User: The target is an RNA-binding S4 domain-containing protein from the FCB group, possibly just one domain of it: MMRLDLYLKRCCLTKQRSEAKRACDNGIVEVDGQTAKAGRPVKVGQRLSISFLDQYLEVEITGLPMRNVSKTDARTYYEILRDDEREATDF

The starting binder is this nanobody: QVQLVESGGGLAKPGGSLRLSCVATGTSRKMLDVGWYRQAPGKDRELVAEITEDGIIEYADSVKGRFTISRDDAKNAVYLQMSDLKSEDTAVYYCNIGFHRRIGGVLLSLHYWGQGTRVTVSS

In silico complex, binder last:
């Protein structure tokens, strides 16, 4: 099983593992609709969401990088299902 | 919503040329790393070419000297000039573009895929 924070870091969704852990600790990360802590094990096919106020991101986990991978390979381990950025750009 | 729209695919003869285009819409964000991947029937998706955020260009060995990747940041566009096409270049070609996204103080780097454009090289 791969931890959620490690998954986020290895997929290069976050630059550092500590950033992934902080997101989870802030309660804005869900796995299959349930708030998830950094140590939550993740599996292929699950849906990962990050939400705050009117901002929302949802990705599907399409693979688990069981070791460090290149940036070009990291992009193949998730698929963006929804990205609502409209409120983030209203400044 | 960010959407990547590829175009320029089609049928080519061996030795011919095609120019693929990919345009990102639905965002005012700056493109980070950009690239082209391809997937032939029965094979895994593979990197063809990439321009990193810092301007470093990488090509798959099988296309070096024949393909050229370029970008136009003003148009949010990425291009692949394909020359000296071979039958083994037959595949669906996918554009991949990275963007930053900040949600709740967390900085994310998100890579989006286009729908793909088919390239067929046959005599």

How does it sit on the target?

Model: All structures and outcomes here are model predictions, untested by experiment. Numbering runs sequentially along each chain, without an antibody scheme.

The binder's CDR3 lies across the target's strands and an adjoining helix. Its Ile103 and Leu108 meet target Ile50, Val106 meets Ala23, and Leu110 and Tyr112 meet Ile80. Binder Arg29 and Arg101 form salt bridges with the target's acidic Asp83 to Glu85 stretch, while binder Asp33 and Glu50 pair with its basic Lys71 and Arg75 region. Framework residues Tyr37, Leu47 and Trp113 rest against the target helix carrying Thr72 and Thr76.

User: Where is the I103D variant predicted to land relative to the starting design?

Model: Far below it. Binder Ile103 lies against target Ile50, Ser51, Phe52 and Gln55, and with aspartate the model finds no reliable placement for the binder. Putting a charge on this largely nonpolar surface probably costs too much in lost hydration. The start remains the running best.

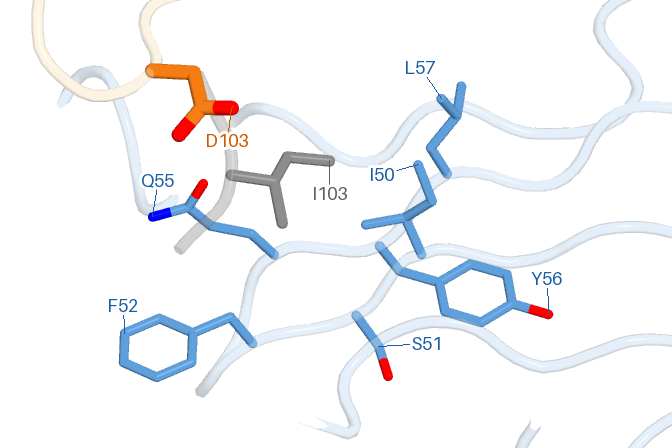
I103D laid onto the earlier pose near target Ile50, Phe52 and Gln55, with the old side chain gray, the new one orange and target residues blue. These views use one predicted model apiece and draw its polar contacts as dashes; some don't hold up in repeat predictions, and the text doesn't count them.

User: After R102L/V106I, is the binder expected to attach better than before?

Model: Yes, it is predicted to attach better, and this becomes the running best. Binder Arg102 only grazes target Gln55, whereas Leu102 hydrogen-bonds to it through the backbone. Ile106 keeps valine's contact with target Ala23 and also reaches Arg22, plausibly thanks to its extra carbon. Binder Gln1 loses a hydrogen bond to the target's Asp83 backbone. The substitutions arrive together, so neither can take the credit alone.

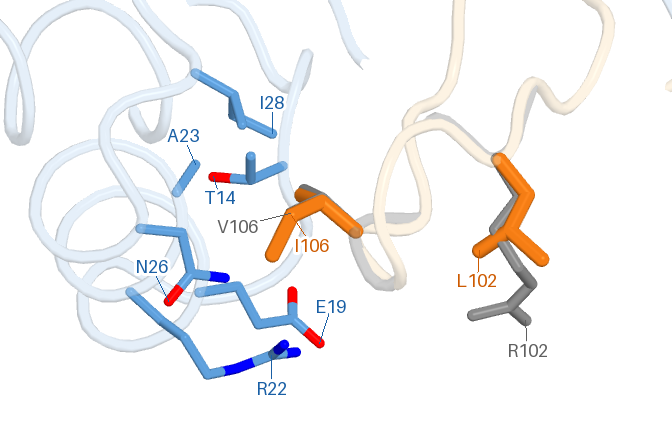
R102L/V106I, shown with target residues including Arg22, Ala23 and Asn26.

User: Can L108D be regarded as beneficial for engaging the target?

Model: No, it is predicted to be highly detrimental and is dropped. Binder Leu108 rests on target Ile50, and the aspartate variant has no dependable pose. A short, charged side chain is presumably a poor partner for that hydrocarbon surface.

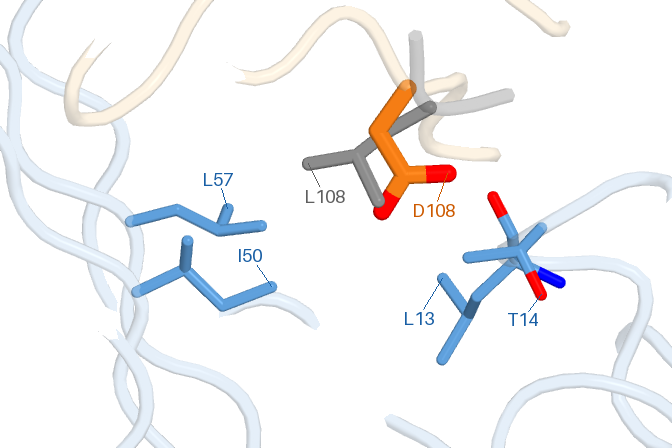
L108D laid onto the earlier pose near target Leu13, Ile50 and Leu57.

User: True or false: G105Y/I106K is predicted to bind less tightly than the running best.

Model: True, far less tightly, so it is discarded. Binder Gly105 brushes target Arg22, and Ile106 sits against Arg22 and Ala23. With both replaced, the model cannot place the binder with confidence. Lysine may be repelled by Arg22, or tyrosine may not suit a turn built around glycine.

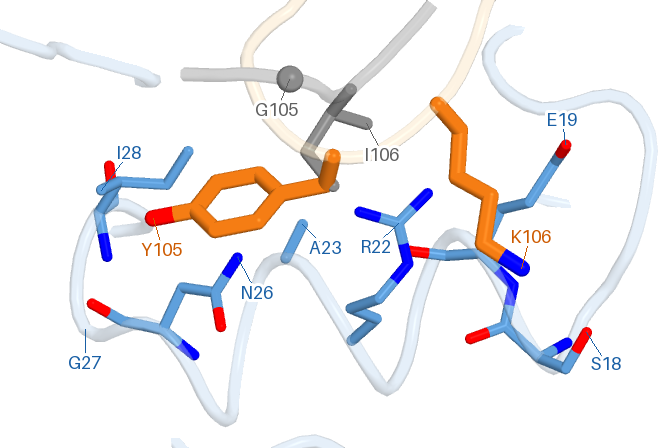
G105Y/I106K laid onto the earlier pose near target Glu19, Arg22 and Ala23.

User: Where does N96Y land against the running best?

Model: Far below it in the predictions, and it is not kept. Binder Asn96, at the base of CDR3, makes only glancing contact with target Arg75, and Tyr96 has no consistent target contact. So small a change in contacts does not explain so large a drop.

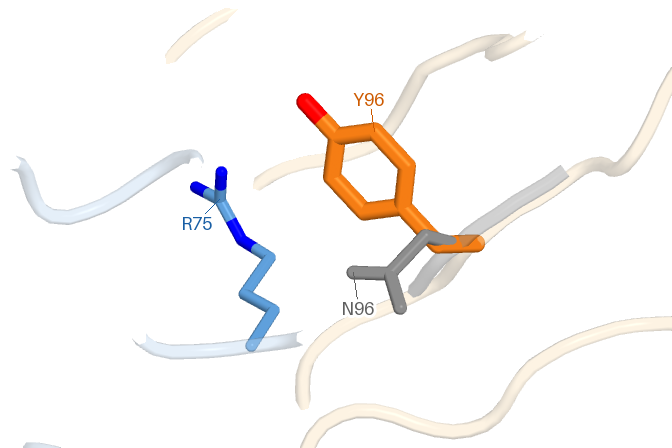
N96Y, shown with target Arg75.

User: Does S109Y make the binder attach better?

Model: No, it is predicted to attach less well, so serine stays. Both residues form a backbone-to-backbone hydrogen bond with target Leu13. Tyrosine adds contact with target Lys15, and binder Gln1 and Tyr37 gain hydrogen bonds to target Asp83 and Arg75, respectively. These gains leave the decline unexplained: more contacts need not mean a better design.

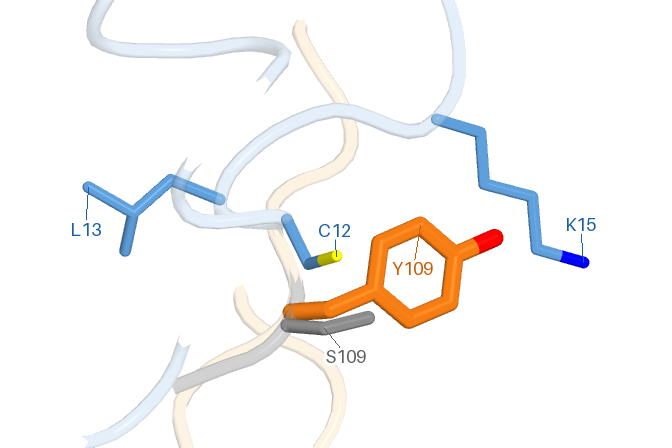
S109Y, shown with target Cys12, Leu13 and Lys15.

User: Is G104P/Y112N beneficial for engagement?

Model: No, the model finds it strongly detrimental, and it is set aside. Binder Tyr112 lies against target Ile80 and Asp83 and hydrogen-bonds to Asp83, but Asn112 makes no lasting contact. Binder Gly104 skims target Asn26, Ile28, Phe52 and Gln55, whereas Pro104 meets Phe91 in a different overall pose. Losing the aromatic ring or stiffening the loop could each be responsible.

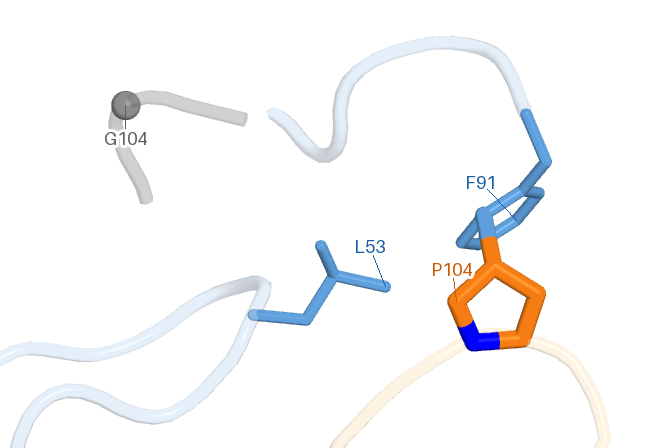
G104P with the old binder laid onto the new pose, near target Leu53 and Phe91.

User: True or false: S109M/L110F should bind less tightly than the running best.

Model: True, its predicted binding is weaker, and the running best stands. Binder Met109 preserves the backbone bond to target Leu13. Phe110 keeps leucine's contacts with target Leu57 and Ile80 and extends to Tyr78 and Asp83. The ring may crowd this site, though the pair cannot show which substitution is at fault.

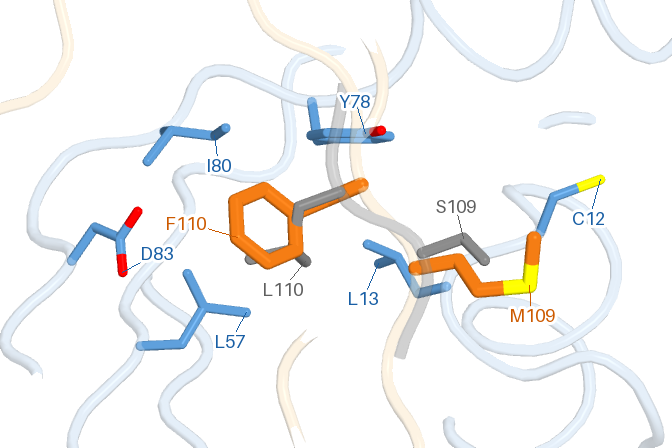
S109M/L110F, shown with target residues including Leu13, Leu57, Tyr78 and Ile80.

User: Where does L110F land by itself?

Model: It is predicted far below the running best and is rejected. With Phe110 replacing the leucine against target Leu57 and Ile80, no trustworthy pose emerges. This isolates phenylalanine as unfavorable, perhaps because it is too bulky or rigid. The contacts do not reveal why the drop is smaller alongside Met109.

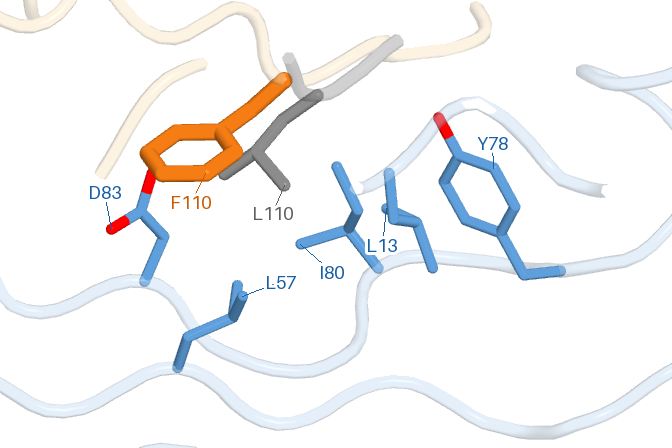
L110F laid onto the earlier pose near target Leu57, Tyr78 and Ile80.

User: With L102G/Y112F, does the binder attach better?

Model: No, it is expected to attach far less well, so neither substitution is retained. The binder's position becomes uncertain. Phe112 lacks the hydroxyl that can hydrogen-bond to target Asp83, while Gly102 may loosen the backbone that bonds to target Gln55. Either could matter.

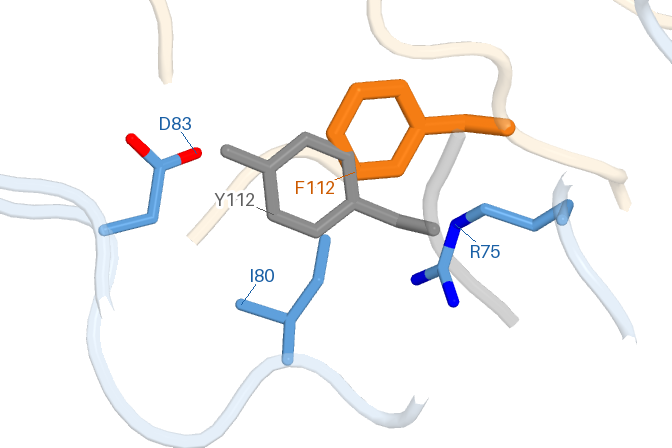
Y112F, shown with target Arg75, Ile80 and Asp83.

User: Can S109E be considered beneficial?

Model: Yes, it is predicted to be beneficial, and it joins R102L/V106I in the running best. Binder Glu109 keeps the backbone bond to target Leu13 and adds no contact, while binder Arg29 loses some packing against target Glu85. The contacts therefore do not explain the gain. A negative charge might suit nearby target lysines such as Lys71, but no new salt bridge appears.

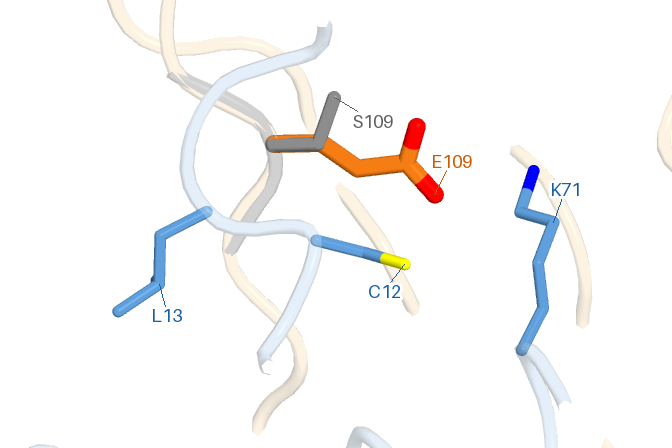
S109E, shown with target Cys12, Leu13 and Lys71.

User: True or false: D33Q/L110V binds less tightly than the running best in the model.

Model: True, its predicted binding is much weaker, and it is not adopted. The model settles on no clear pose. Neutral Gln33 cannot replace binder Asp33's salt bridges with target Lys71 and Arg75, and the shorter Val110 may fall short of target Leu57 and Ile80. Their effects cannot be separated.

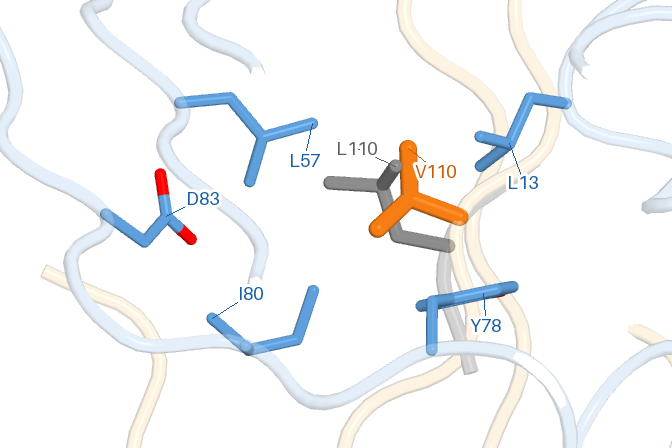
L110V, shown with target residues including Leu57, Tyr78 and Ile80.

User: Where does E109F land relative to the running best?

Model: Below it, by prediction, so glutamate stays. Binder Phe109 keeps the bond to target Leu13 and, like tyrosine, reaches Lys15. Binder Thr27 and Arg29 gain contacts with target Glu85, and Tyr37 trades its hydrogen bond to Thr72 for one to Arg75. However, binder Asp33 loses its salt bridge to Lys71, and Leu47 leaves Thr72. That looser hold on the helix may contribute, although Tyr109 declines without those losses.

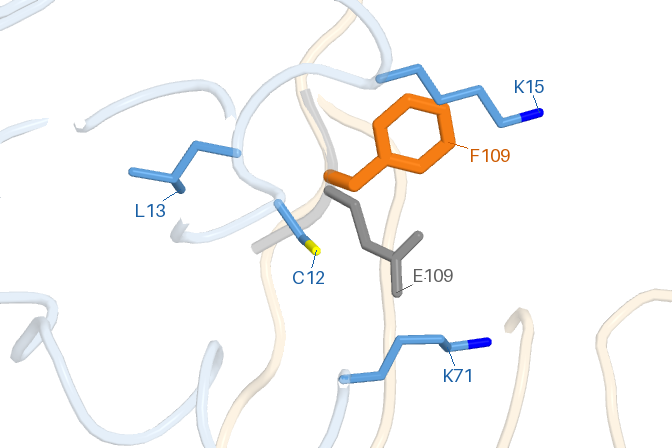
E109F, shown with target Cys12, Leu13, Lys15 and Lys71.

User: Does the binder attach better after E53R/E109N?

Model: No, predicted attachment is far poorer, and the pair is dropped. Binder position 53, in CDR2, has no stable target contact with either residue, and Asn109 retains the bond to target Leu13. Binder Arg101 loses packing against Asp83, and Ile103 against Ser51. Both substitutions make the binder more positive, which might be unfavorable near the target's basic helix, but the contacts explain little.

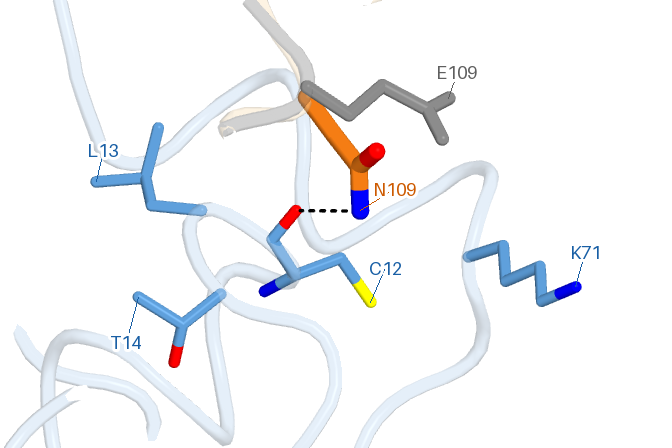
E109N, shown with target Cys12, Leu13, Thr14 and Lys71.

User: Is R101S/I103S beneficial for engagement?

Model: No, it is computed to be very detrimental and is not carried forward. Binder Arg101 forms salt bridges with target Asp83 and Glu85 and a hydrogen bond to the Asp84 backbone; Ser101 offers only a hydrogen bond to Gln55. Ser103 also bonds to Gln55 and touches Phe52, but gives up Ile50 and Ser51. Binder Leu108 shifts from Ile50 to Phe52, Ile106 leaves Arg22, and Tyr37 loses packing on Thr72. Small polar groups apparently cannot replace the lost charge pairing and nonpolar contact together.

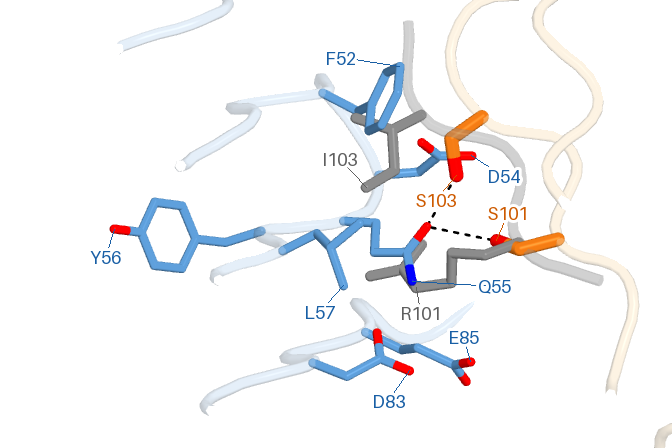
R101S/I103S, shown with target residues including Phe52, Gln55, Asp83 and Glu85.

User: True or false: I103E/G104Y is expected to bind less tightly than the running best.

Model: True, far less tightly in the model, so the running best holds. Binder Glu103 trades isoleucine's contacts with target Ile50, Ser51 and Gln55 for Phe52 and ends up near the like-charged Asp54. Tyr104 meets target Leu53, replacing glycine's light contacts. Binder Arg101 shifts toward Gln55, losing packing on Asp83 and its bond to Asp84. The result fits the trouble with aspartate at 103, though tyrosine may share the blame.

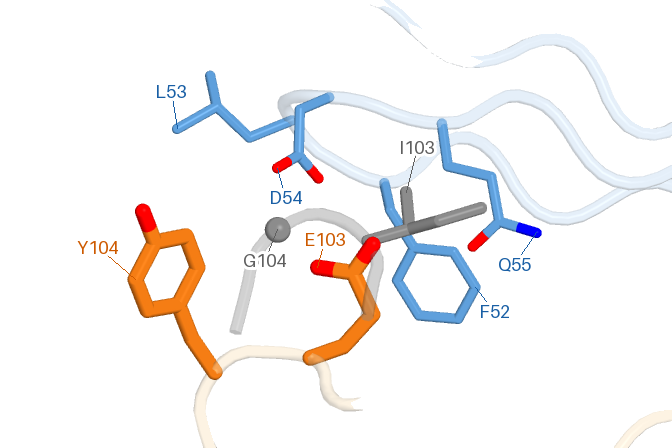
I103E/G104Y with the old binder laid onto the new pose, near target Phe52, Leu53, Asp54 and Gln55.

User: Which design is best overall?

Model: The one carrying R102L/V106I/S109E, which is predicted to be far better than the start and has a confidently modelled interface: QVQLVESGGGLAKPGGSLRLSCVATGTSRKMLDVGWYRQAPGKDRELVAEITEDGIIEYADSVKGRFTISRDDAKNAVYLQMSDLKSEDTAVYYCNIGFHRLIGGILLELHYWGQGTRVTVSS

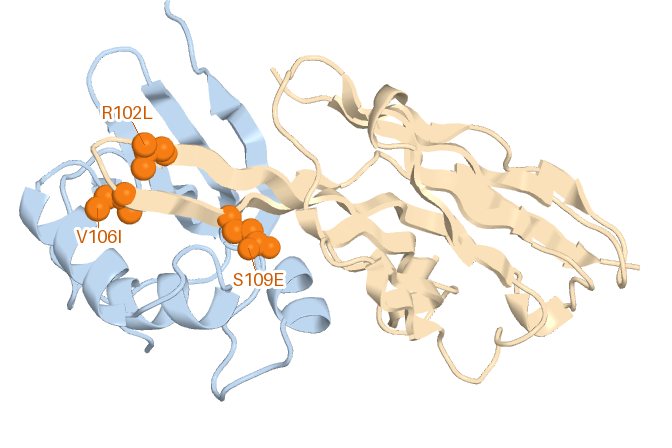
The whole final complex, with the target pale blue, the binder pale orange and side chains that differ from the start as orange spheres.

User: What does this target want from a binder?

Model: The predictions favor aliphatic CDR3 side chains on its nonpolar surface: Ile103 and Leu108 against target Ile50, Leu110 against Leu57 and Ile80, and Ile106 against Arg22 and Ala23, the last introduced together with Leu102. Around these, they favor complementary charges, with binder Arg29 and Arg101 facing target Asp83 and Glu85, and binder Asp33 and Glu50 facing the Lys71 and Arg75 region. Binder Tyr112 supplies both packing and a hydrogen bond at Asp83, while His111 and Trp113 lie against Arg75. Position 109 bonds to target Leu13 through its backbone, and glutamate fares best among the residues tried there.

Single substitutions argue against aspartate at 103 or 108, phenylalanine at 110, tyrosine at 96, and tyrosine or phenylalanine at 109. Evidence from pairs is less specific, but it favors keeping Asp33, Arg101, Tyr112 and the glycines at 104 and 105.